# A minibinder interface with a WXG100 protein

The target was a WXG100 family type VII secretion target from Amycolatopsis.

Target sequence: MSYLEISTSPAEIRSLGDQIALNGADLAKLASAANSEHDQKVGPDMSVFGNDDLGKQFKPTYRGTPASTGVPGFDATNAGQFFASMKQIGDELGDLGGGLRSAIDTQMGAELDNDAEISKINPPA

Starting binder sequence: MTSREDIEIYEQDFKDLLEKSMKQTKKNKKKFKKLVKEYNDKSLEKEFKKIDKQFEDIEKYFEKFEKLIKMFFKVLD

Every structure and every effect on binding described here was predicted by computation, and none was measured.

## The turn between the helices and the chain ends

The first candidate carried Y39I, at the end of the binder's first helix. Tyr39 lay against target Pro10, Ile13, Ile104 and Gln107 and hydrogen-bonded to Glu111. Relative to the reference (the best design so far, here the starting one), the substitution lowered predicted affinity. Isoleucine reached only target Ser9, Pro10 and Ile13, and binder Asp41 lost its hydrogen bond to target Gln107. The shorter side chain probably could not span both ends of the target chain as tyrosine had.

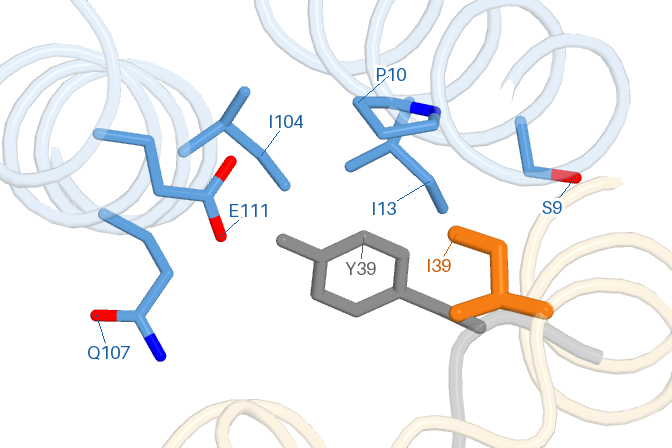
Y39I near target Pro10, Ile13, Ile104, Gln107 and Glu111, with the old side chain gray, the new one orange and target residues blue. The close-ups each come from a single predicted structure, whose polar contacts are dashed; the description keeps to bonds found in a majority of the models.

D6T changed an aspartate near the binder's N-terminus that rested on target Val48. This candidate was predicted to bind more tightly than the reference, and the substitution was carried forward. Threonine touched target Phe49 as well as Val48. A carboxylate is costly to shield from water, so an uncharged side chain likely suited this nonpolar patch better.

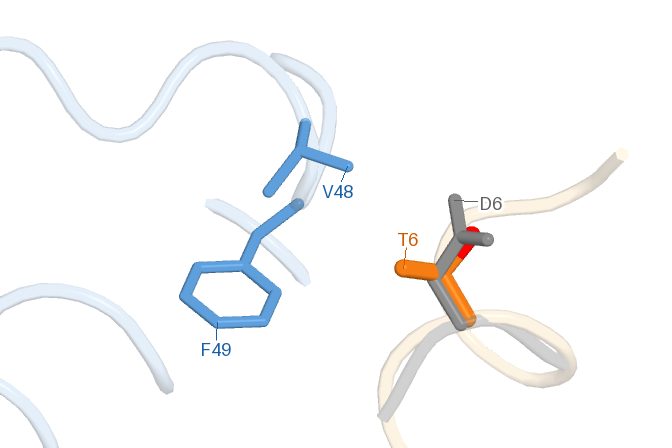
D6T beside target Val48 and Phe49.

Near the end of the binder's second helix, F73L replaced a ring that met target Phe58. The substitution weakened computed affinity. Leucine found no lasting contact with the target, and although binder Glu11 now touched target Phe58, this apparently did not make up for the lost aromatic pairing.

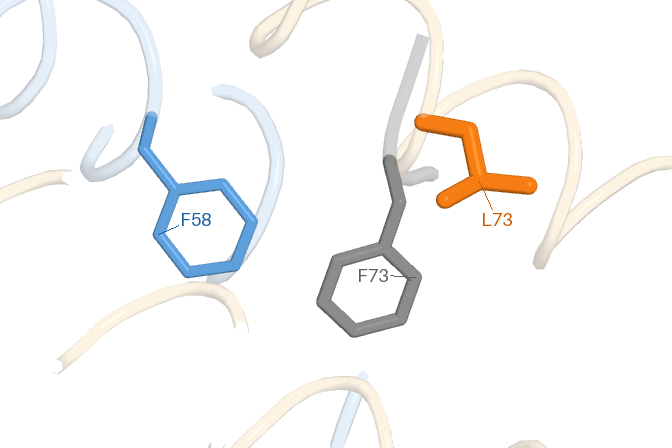
F73L beside target Phe58.

## The middle of the two helices

F14L altered a first-helix residue nestled among target His38, Ala79, Phe82 and Phe83. Once it was made, the modelled binder gripped the target far more loosely than the reference did. Leucine kept only the target phenylalanines. Nearby, binder Tyr10 lost target Val42 and Phe49, and binder Asp13 lost its hydrogen bond to target His38. Leucine is hydrophobic too, so the likely shortcoming was reach or shape.

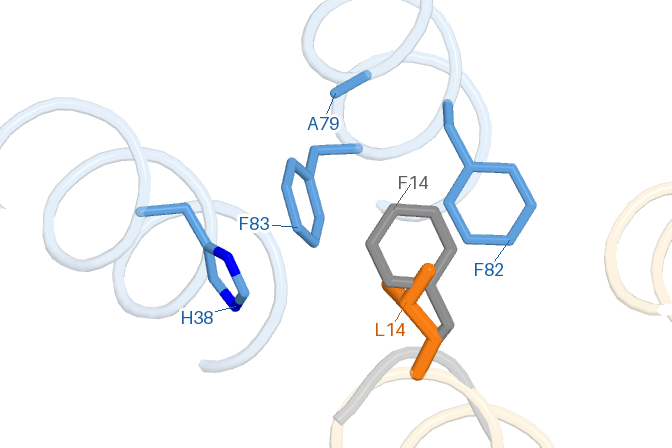
F14L among target His38, Ala79, Phe82 and Phe83.

T25K put lysine in place of a first-helix threonine that only grazed target Leu93. Built from the reference, this candidate was by far the weaker binder in the prediction. It could not be placed reliably on the target, so no contacts could explain the result. One possibility is that a long, charged side chain did not fit so close to a hydrophobic surface.

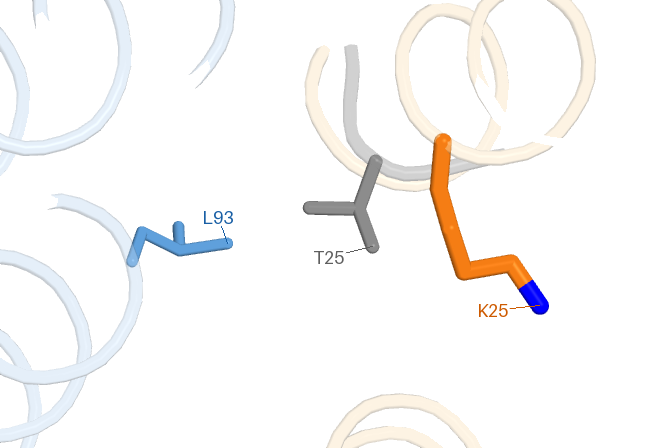
T25K near target Leu93, with the variant laid onto the earlier design's pose.

On the binder's second helix, Y61K replaced a tyrosine that leaned on target Ile89. With the reference as the baseline, it raised predicted affinity, and the new reference carried D6T+Y61K. Lysine kept the contact with target Ile89 and added a salt bridge to Glu92. It probably suited this boundary because its methylene groups could cover a nonpolar residue while its amine reached an acidic one.

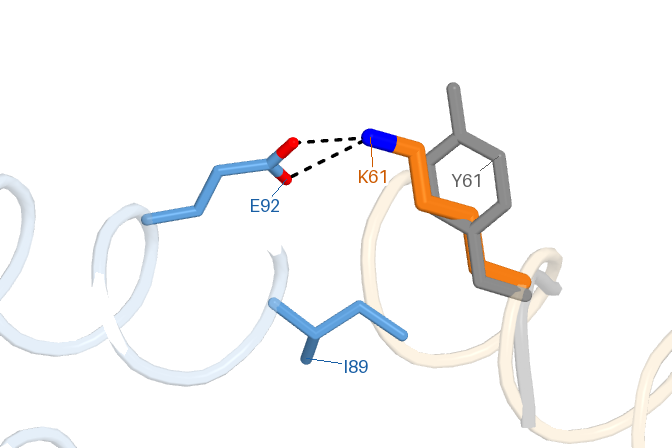
Y61K beside target Ile89 and Glu92.

## Along the first helix

K31V shortened a binder lysine that ran alongside target Leu16. The candidate was predicted to bind much less tightly than the reference. Valine touched target Ile13 instead, and farther along the helix binder Leu17 and Leu18 lost contacts with target Leu30, Ala31 and Met86. These distant losses suggest that the short, branched side chain changed how the helix was seated.

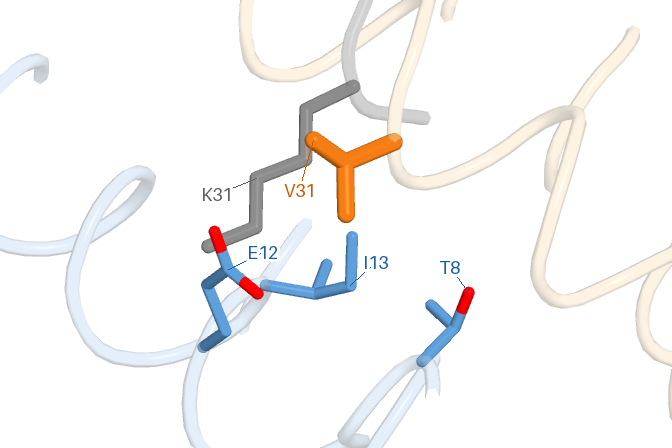
K31V near target Thr8, Glu12 and Ile13, with the old binder laid onto the new pose.

T6V exchanged a hydroxyl for a methyl group on binder Thr6, which in this reference touched target Phe49. It left computed affinity about where it was, and threonine stayed. Valine contacted both Val48 and Phe49 of the target. The tie suggests that the earlier gain here owed more to removing aspartate than to threonine's hydroxyl.

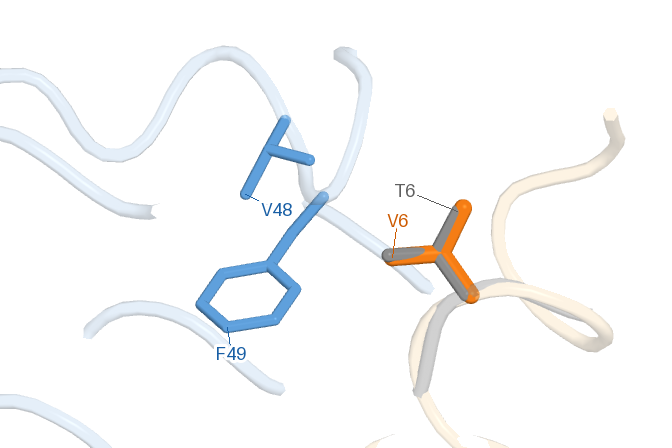
T6V beside target Val48 and Phe49.

Q24H changed a binder glutamine that just brushed target Asn23. With histidine in place, the modelled grip was about as tight as that of the reference, and the substitution was not kept. The ring settled against target Asn23, and binder Lys20 reached target Leu30, but these added contacts seemed to be worth little.

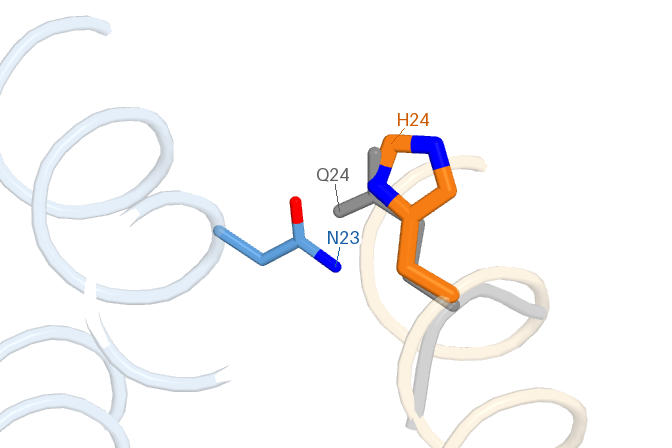
Q24H beside target Asn23.

Y10N replaced the binder tyrosine that covered target His38, Val42 and Phe49. Of the candidate and the reference, the candidate was predicted to be much the weaker binder. Asparagine held no stable contact, and the binder shifted on the target. Binder Ser3 lost its hydrogen bonds to target Asp52 and the Phe49 backbone, while binder Arg4 left target Leu54. A small polar amide was probably a poor match for this largely nonpolar patch, loosening the neighboring N-terminus too.

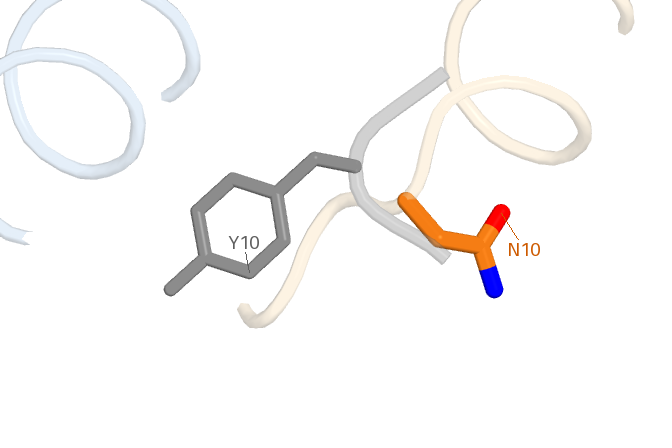
Y10N, with the old binder laid onto the new pose and no target residue near enough to be drawn.

## Aromatic positions across the interface

F62S+I69M changed two second-helix residues: Phe62, which touched target Ile89, and Ile69, which touched target Phe82. Against the reference, the pair lowered expected affinity. Serine scarcely reached target Ile89, and methionine had no persistent partner on the target. Lost hydrophobic packing was the likely cause, though the cost could not be assigned to either substitution alone.

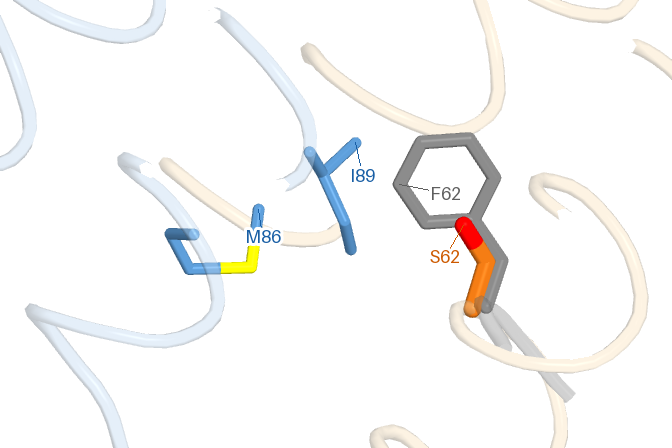
F62S near target Met86 and Ile89.

F32W enlarged a first-helix ring that sat on target Leu100. This candidate was computed to bind less tightly than the reference. Tryptophan kept that contact and added target Leu16, but binder Leu44 lost target Ala103 and binder Phe48 lost target Leu100. The bulkier ring may have gained its contact by crowding its neighbors out of theirs.

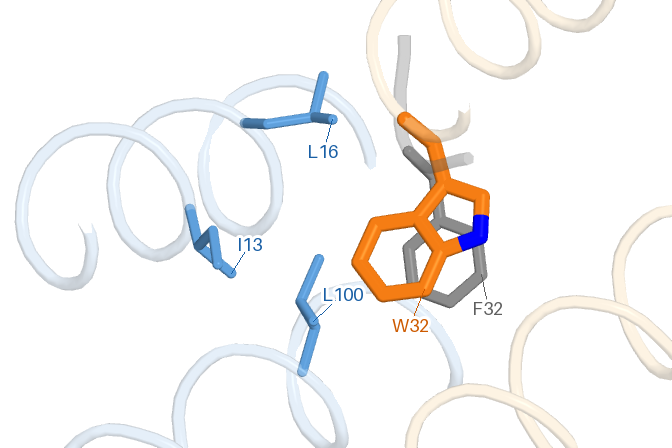
F32W among target Ile13, Leu16 and Leu100.

T6I+Y10T altered adjacent turns of the first helix, where binder Thr6 met target Phe49 and binder Tyr10 met target His38, Val42 and Phe49. The pair left predicted affinity essentially as it was and was not carried forward. Isoleucine covered target Val48 and Phe49, while the new threonine retained only target His38. A ring at position 10 was therefore dispensable in this setting. Isoleucine may have compensated, or threonine may simply have been better tolerated than asparagine.

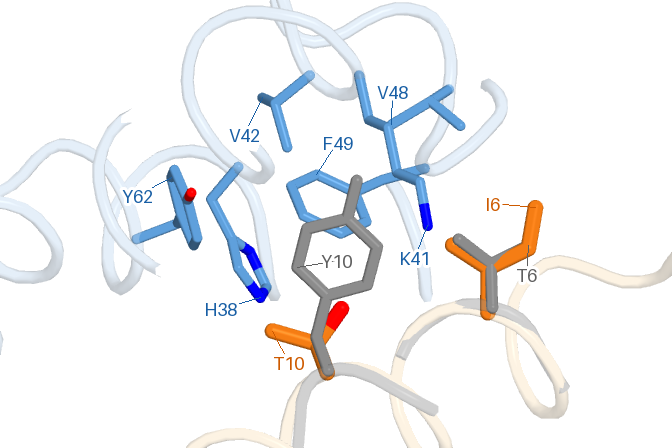
T6I+Y10T near target His38, Val42, Val48 and Phe49.

Y39F+E47G flanked the binder's connecting loop. In this reference, binder Tyr39 touched target Pro10, Ile13 and Ile104, and binder Glu47 touched target Ala103. Once both substitutions were made, the binder was expected to hold the target more loosely. Phenylalanine kept the tyrosine's partners and added target Ser9, whereas glycine made no consistent contact. Glycine tends to destabilize helices and may have done so here, but a cost from removing the tyrosine hydroxyl could not be excluded.

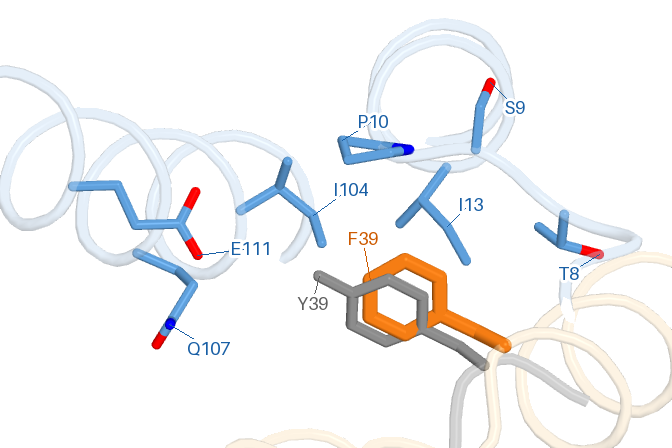
Y39F near target Ser9, Pro10, Ile13 and Ile104.

Y10F+F14M changed two neighboring rings on the binder. Tyr10 lay on target His38, Val42 and Phe49, and Phe14 on target His38, Ala79, Phe82 and Phe83. The candidate was predicted to be neither clearly stronger nor weaker, so the reference stood. Phenylalanine at position 10 added target Tyr62, and methionine kept all of the old ring's partners except His38. Flexible methionine may have filled this site better than branched leucine had, although help from Y10F remained possible.

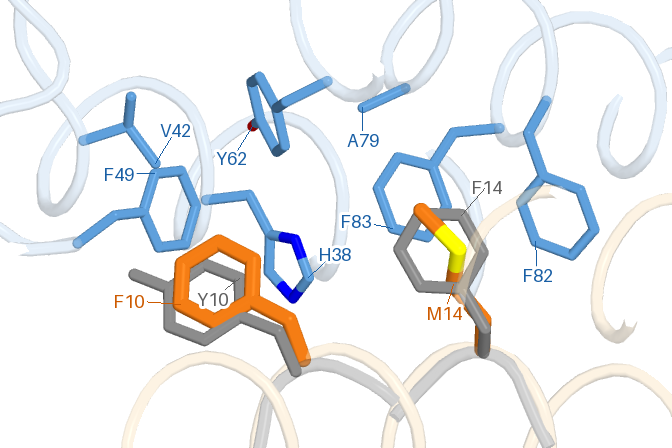
Y10F+F14M among target His38, Val42, Phe49, Tyr62, Ala79, Phe82 and Phe83.

F65T+F72I removed two rings from the binder's second helix. Phe65 had rested on target Phe82, Ser85 and Ile89, and Phe72 on target Thr61, Tyr62 and Asn78. Compared with the reference, the pair raised predicted affinity, and both substitutions were carried forward. Threonine touched target Phe82, Ser85 and Met86 and hydrogen-bonded to Ser85. Isoleucine met target Phe58, Tyr62 and Asn78 and made a backbone hydrogen bond with target Thr61. Smaller side chains may have let the helix settle closer, but neither substitution was tested alone.

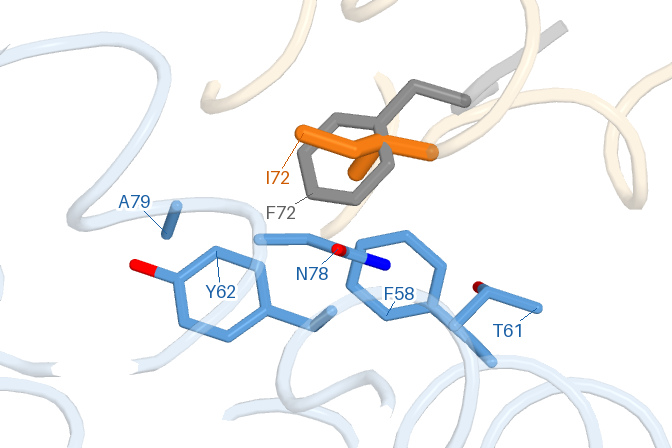
F72I among target Phe58, Thr61, Tyr62 and Asn78.

Y10F was then made by itself on this new reference, in which binder Tyr10 still touched target His38, Val42 and Phe49. The modelled binder gripped about as tightly as before, and tyrosine was retained. Phenylalanine kept those partners and added target Lys41 and Tyr62, while binder Ile72 lost its backbone hydrogen bond to target Thr61. The tyrosine hydroxyl appeared to contribute little.

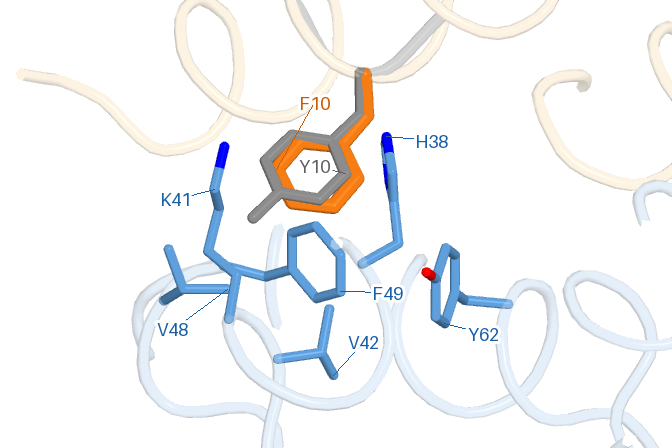
Y10F among target His38, Lys41, Val42, Phe49 and Tyr62.

## The interface as a whole

The best design overall carried D6T+Y61K+F65T+F72I. It was predicted to bind far better than the starting design, and its interface was modelled with confidence.

Final binder sequence: MTSRETIEIYEQDFKDLLEKSMKQTKKNKKKFKKLVKEYNDKSLEKEFKKIDKQFEDIEKKFEKTEKLIKMIFKVLD

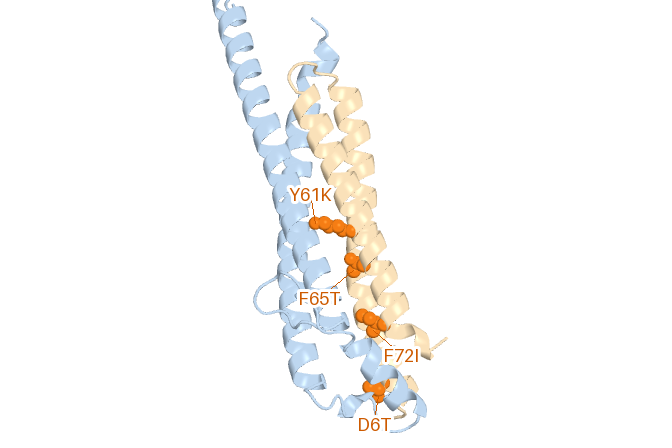
The final complex, with the target pale blue, the binder pale orange and the side chains changed by D6T+Y61K+F65T+F72I as orange spheres.

The predictions favored a long hydrophobic face spread over both binder helices, with side chains matched in size to each site. Position 14 needed enough reach to meet target Ala79, Phe82 and Phe83, which phenylalanine supplied, as did methionine alongside Y10F. Position 10 accepted tyrosine or phenylalanine against target His38, Val42 and Phe49, and threonine when paired with T6I. The predictions also favored keeping binder Lys31 on target Leu16, Phe32 on target Leu100, Tyr39 between target Pro10 and Ile104, and Phe73 on target Phe58.

Around these anchors, the preferred binder had an uncharged residue at position 6 near target Phe49, a lysine at 61 opposite target Glu92, and threonine at 65 together with isoleucine at 72, hydrogen-bonding to target Ser85 and Thr61 respectively.

The predictions argued most strongly against asparagine at binder position 10, leucine at 14, lysine at 25 and valine at 31. They also disfavored tryptophan at 32, isoleucine at 39, leucine at 73, and the pairs F62S+I69M and Y39F+E47G. On the whole, they favored side chains that fitted their own site without disturbing the packing of the rest of the binder.